The target is a SPOR domain-containing protein from a candidate division NC10 bacterium.

Target sequence: MAAPGAGAYALQVGAFAVKTNAERLQKRLEEKGHTVAVRQATPRVPRHRVLVGEFNAQADADAERENVIVAGAKGAKVVSAGGGKFTVEAGTFRNLDDAIDLARELQRAGLASRIDSRPQTTGLYQVRVGAYANRQEALAQVESLRKEGLSPIVVKN

Starting minibinder: SAEERREERVVREVLEILEREEPREGIEEGLDIIERRLSPERQERALERLIRALARAIAEESGERRRLAAAALSLLVEAGGIDFPTSITIEVR

All structures and binding effects described here are computed, and none has been measured.

## Variant 1: R24→N, L31→R, F84→A

In the starting design, the first baseline, binder R24 hydrogen-bonds to the backbone of target P152 and lies near the like-charged R146. Binder L31 rests against target R135, and F84 against target P46 and S117–P119.

Predicted binding is reduced, and no reliable complex emerges. Losing the aromatic ring or placing one arginine beside another could be responsible.

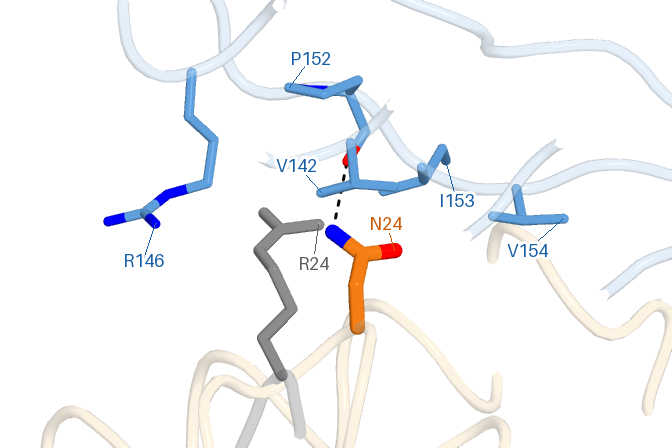
R24→N near target R146 and P152, with the old side chain in gray, the new one in orange and target residues in blue. Only one of the repeated predictions is pictured each time, with dashes for its possible hydrogen bonds; only those that persist from model to model count as bonds in the text.

## Variant 2: E28→K, A59→F, I88→L

Binder E28, in helix 2, touches target L139, while A59 grazes target I100 and R104. Binder I88 pairs its backbone with target S117.

This combination is expected to hurt. Its placement on the target is uncertain, so contacts cannot explain the loss.

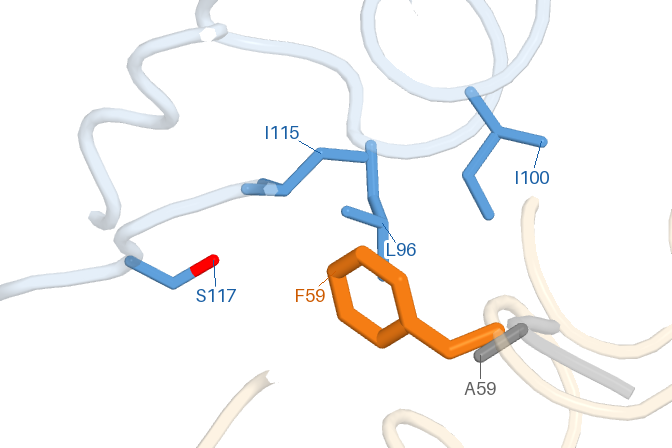
A59→F, laid onto the earlier pose, near target L96 and I100.

## Variant 3: E28→N, F84→Y

Binder E28 contacts target L139, and the loop residue F84 lies against target P46 and S117–P119.

Computed binding goes up sharply, and this becomes the baseline. Binder N28 keeps L139, adds target I153 and V154, and hydrogen-bonds to the V154 backbone. Y84 retains the old ring's partners. The short, neutral amide probably suits the target's exposed strand edge, although the tyrosine may also contribute.

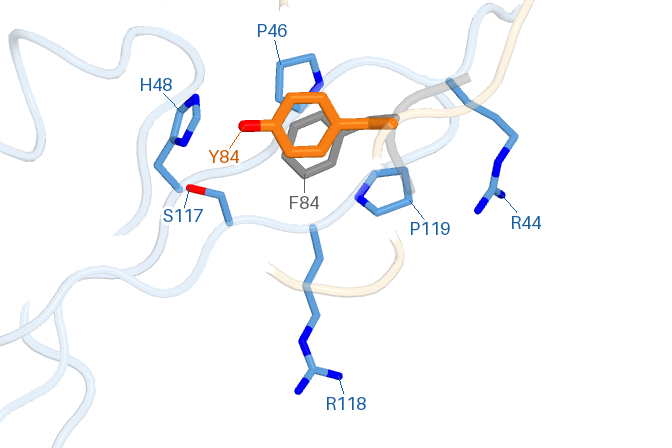
F84→Y beside target P46, S117, R118 and P119.

## Variant 4: N28→E, S87→A

These mutations replace binder N28, which bonds to the target V154 backbone, and S87, which leans on target R118.

Predicted binding is greatly reduced. Binder A87 still reaches R118, but E28 keeps only target L139, and neighboring binder I27 and D32 lose contacts too. With Y84 still present, this points toward asparagine as the source of the earlier gain, though S87→A clouds the comparison.

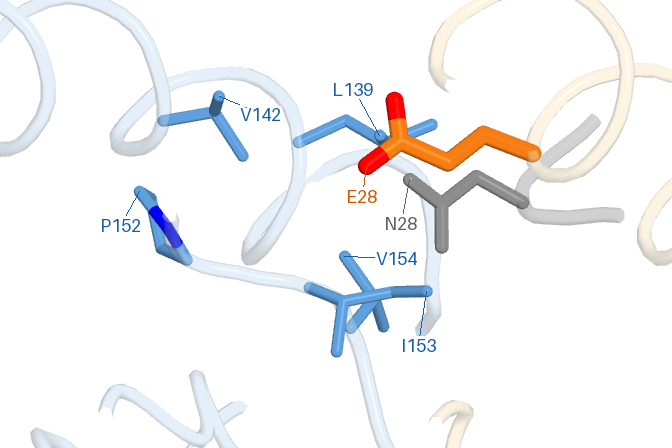
N28→E near target L139, I153 and V154.

## Variant 5: R66→A

In the baseline, binder R66 in helix 4 only brushes target I100.

Shortening it is expected to hurt. Alanine makes similarly faint contact, while binder N28 loses target I153 and binder V92 trades a hydrogen bond with target Q107 for one with S113. Arginine may help position the binder, perhaps through attraction to nearby target D97.

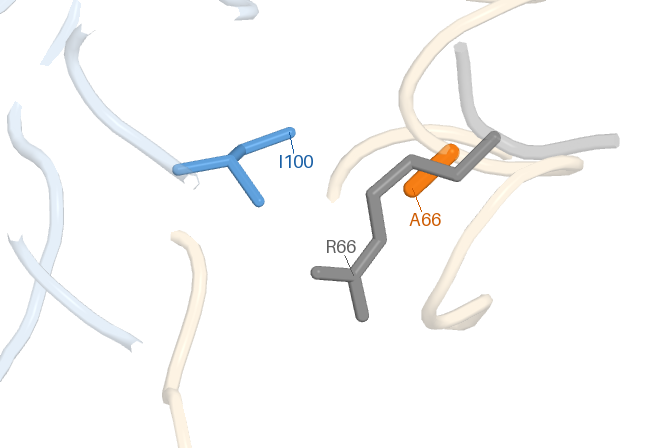
R66→A beside target I100.

## Variant 6: L75→E, A79→I

Binder L75 and A79, a helical turn apart, both lie against target I153.

Computed binding goes down. Binder E75 scarcely reaches I153, and I79 instead makes a backbone hydrogen bond to target Q12, which loses its bond to binder E78. The hydrophobic patch probably dislikes a carboxylate, the extra bulk, or both.

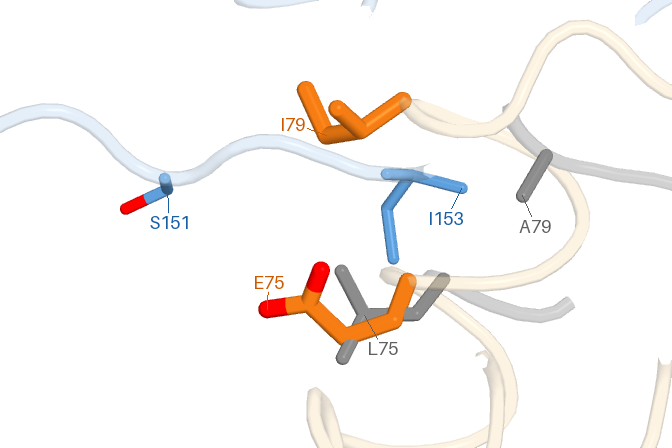
A79→I and L75→E near target S151 and I153, with the old binder laid onto the new pose.

## Variant 7: E35→R, A70→R

Binder E35 hydrogen-bonds to target Y9 and forms salt bridges with target R135 and K156. Binder A70 sits against target L96.

Predicted binding is severely reduced, leaving no trustworthy pose. Charge reversal beside basic residues is a likely cause, and arginine at 70 may add crowding.

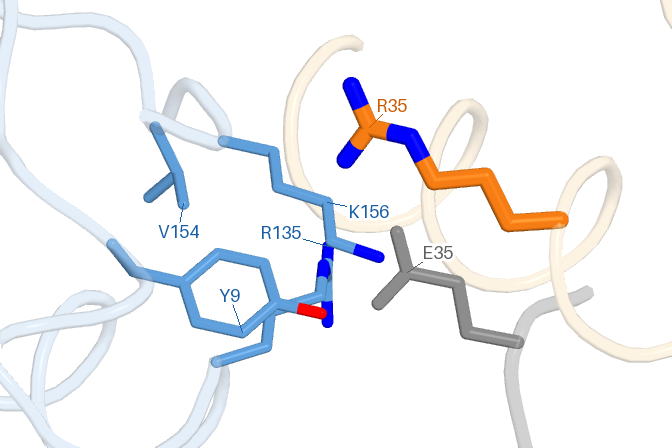
E35→R near target Y9, R135 and K156.

## Variant 8: T86→E

Binder T86 lies in the loop before the strand, in light contact with target S117–P119.

The mutation is expected to help and joins the baseline. Glutamate's own contact stays light, but binder Y84 gains a hydrogen bond to target S117, and binder R66 settles against target I100. A negative charge near target R118 may be favorable, though no salt bridge appears.

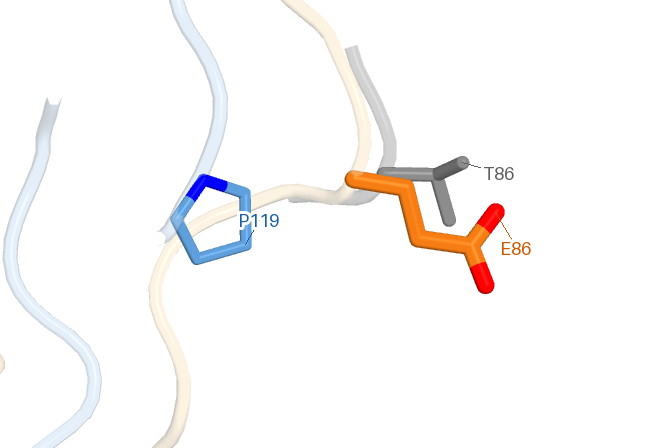
T86→E near target P119.

## Variant 9: G81→I

Binder G81, in the loop after helix 4, has no consistent partner on the target.

Predicted binding is essentially unchanged, so glycine stays. Isoleucine just grazes target V154. Contact with target I153 shifts from binder I27 and N28 to R24, suggesting rearrangement without net benefit.

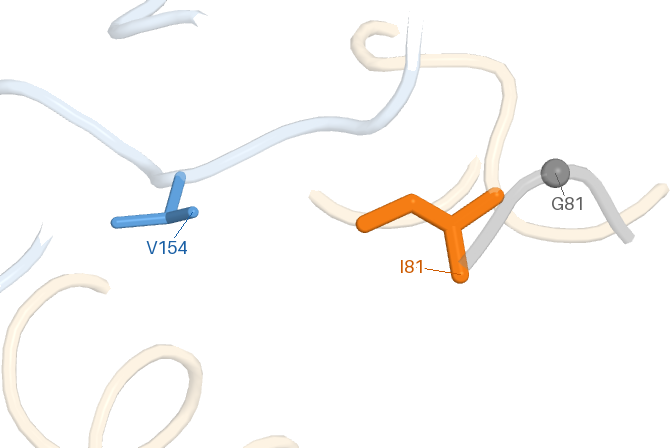
G81→I near target V154.

## Variant 10: P40→E, E78→V, I90→F

Binder P40 has no regular target contact, and E78 hydrogen-bonds to target Q12. Binder I90 touches target L96 and I115 and pairs with the I115 backbone.

Computed binding goes down steeply. Binder E40 remains without a partner, V78 loses the Q12 bond, and F90 keeps isoleucine's contacts. Binder L31 and E35 no longer nestle against target R135, hinting at a shifted fit that cannot be traced to one mutation.

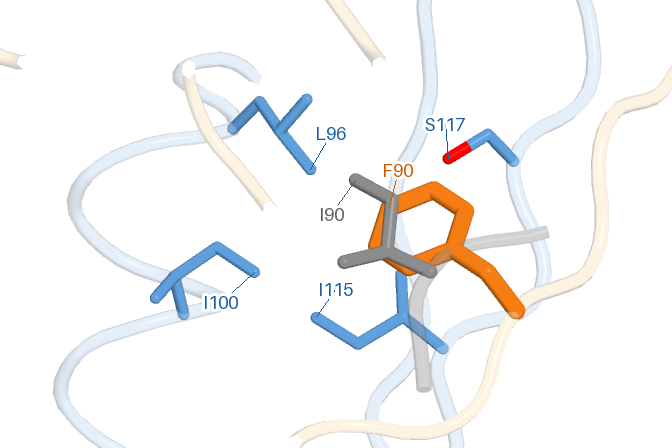
I90→F among target L96, I100, I115 and S117.

## Variant 11: E78→V, I90→F

Here P40 is left intact, while binder E78, bonded to target Q12, and I90, against target L96 and I115, change as before.

This pair is expected to hurt badly, so the previous loss did not require P40→E. Binder V78 only skims target Q12 and V155, F90 preserves the strand pairing, and binder Y84 loses its bond to target S117. The larger ring might disturb the adjoining loop, but the two mutations' effects remain entangled.

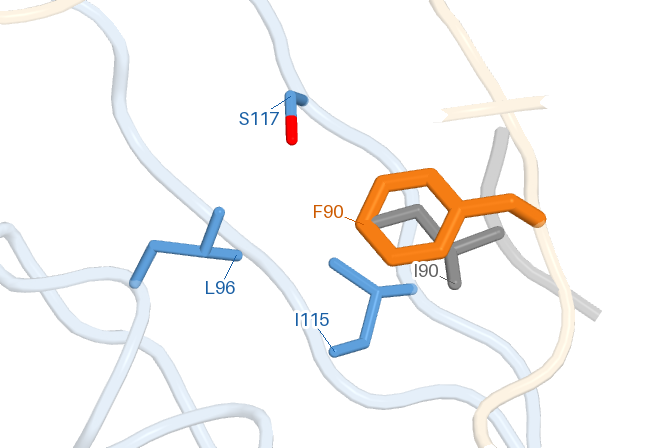
I90→F beside target L96, I115 and S117.

## Variant 12: N28→D, E91→N

Binder N28 contacts target L139 and I153 and bonds to the V154 backbone. Binder E91 lightly touches target S113 and R114.

Predicted binding is reduced, although D28 keeps those contacts and N91 still skims R114. Aspartate matches asparagine's shape, but its charge is costlier to bury and it cannot donate a side-chain hydrogen bond. Removing the acid near target R114 could also matter.

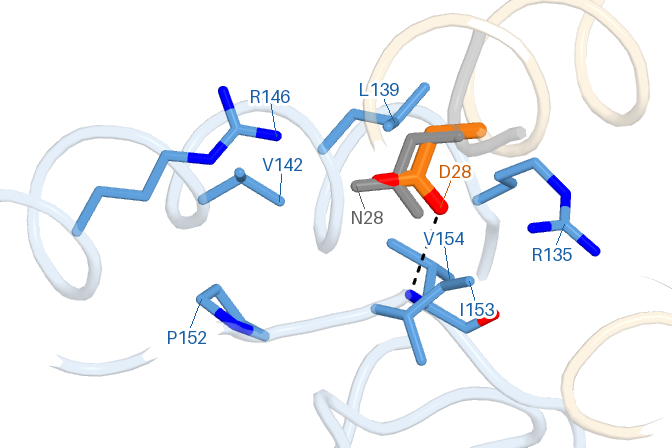
N28→D near target L139, I153 and V154.

## Variant 13: E35→L

Binder E35, with its hydrogen bond to target Y9 and salt bridges to target R135 and K156, now changes alone.

Computed binding goes down heavily, and the complex can no longer be modelled with confidence. Leucine can make none of these polar interactions. Together with the arginine variant, this suggests that the site needs the carboxylate itself.

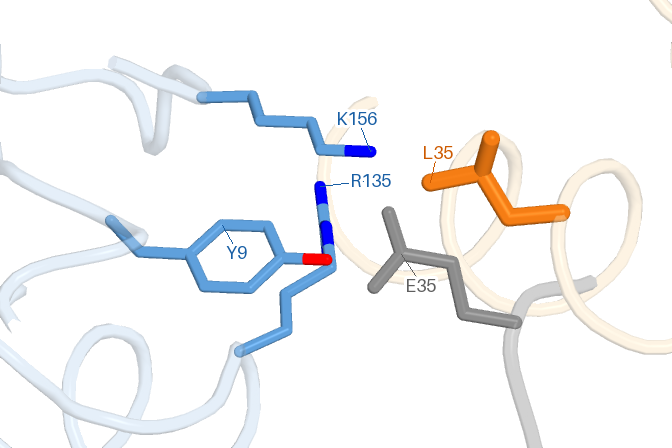
E35→L near target Y9, R135 and K156.

## Variant 14: I51→Q, R65→P, E78→V

Binder I51 in helix 3 and R65 in helix 4 make no lasting target contact, while E78 bonds to target Q12.

Predicted binding is improved, and all three mutations enter the baseline. Binder Q51 and P65 gain no partners, and V78 merely brushes target Q12 and V155, so contacts do not explain the gain. An effect on the binder's own fold is possible. The Q12 bond appears dispensable in this setting.

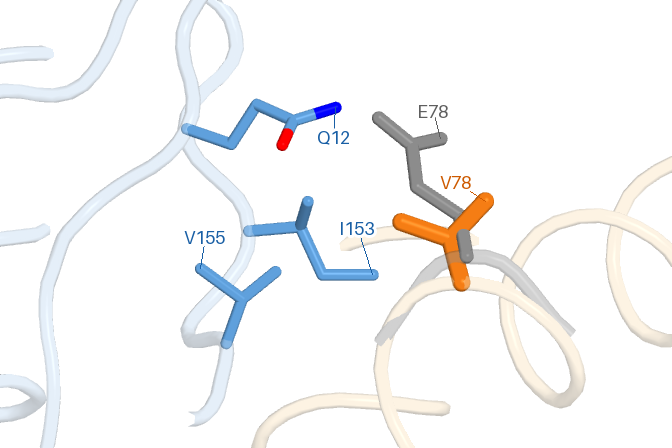
E78→V near target Q12, I153 and V155.

## Variant 15: E29→R, S74→V, I90→F

Binder E29 has no stable partner, S74 grazes target P46, and I90 lies against target L96 and I115.

Computed binding holds about level, and the baseline stands. Binder R29 makes no steady contact, V74 fits against P46, and F90 keeps the same partners. Phenylalanine is thus tolerated here even alongside V78. Its effect may depend on the surrounding sequence, or the valine at 74 may offset a cost.

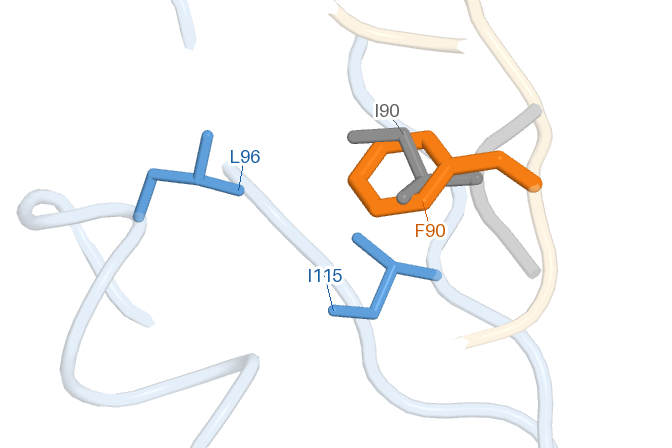
I90→F beside target L96 and I115.

## Variant 16: I88→K

Binder I88 belongs to the strand and pairs its backbone with target S117.

Lysine is expected to hurt considerably. The pairing survives, but binder Y84 loses contact with S117, and binder N28 loses a hydrogen bond to the target P152 backbone. A branched hydrophobic side chain probably steadies the strand and nearby loop in a way that flexible, charged lysine cannot.

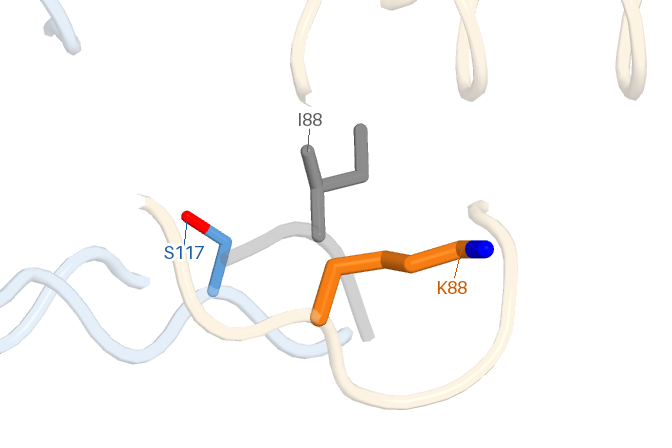
I88→K beside target S117.

## What the predictions favor

The best design is variant 14, which carries E28→N, I51→Q, R65→P, E78→V, F84→Y and T86→E. Its predicted binding is greatly improved over the start, and its interface is modelled with confidence.

Final minibinder: SAEERREERVVREVLEILEREEPREGINEGLDIIERRLSPERQERALERLQRALARAIAEESGEPRRLAAAALSLLVVAGGIDYPESITIEVR

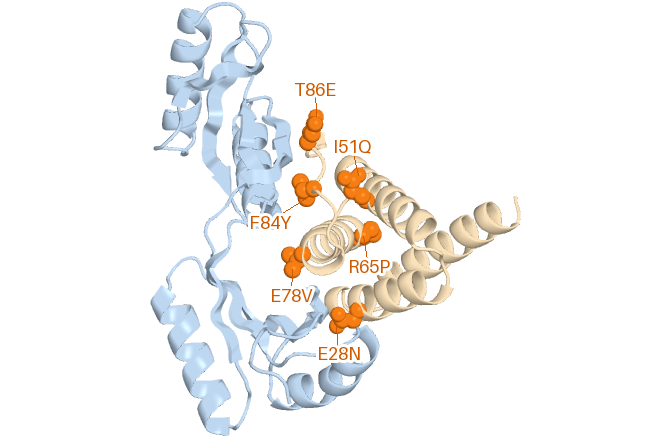
The final complex, with the target in pale blue, the binder in pale orange and side chains that differ from the start as orange spheres.

The predictions favor a binder that holds two regions of this target. At one, binder helix 2 supplies an acid at 35 for target R135 and a short, neutral amide at 28 for the backbone around target V154. Nonpolar binder I27, L75 and A79 cover target I153.

At the other, the binder's strand pairs with target I115 and S117, with hydrophobic side chains at 88, 90 and 92. An aromatic ring at binder 84 covers target P46 and S117–P119. Glutamate at binder 86 and arginine at 66 are also favored, despite modest direct contacts.

The clearest changes to avoid are removing the acid at binder 35, placing lysine at 88 and trimming R66 to alanine. Charged residues at 28 or 75 also look unfavorable, though they were introduced only alongside other mutations. Extra bulk at 81 or 90 offers no clear predicted benefit.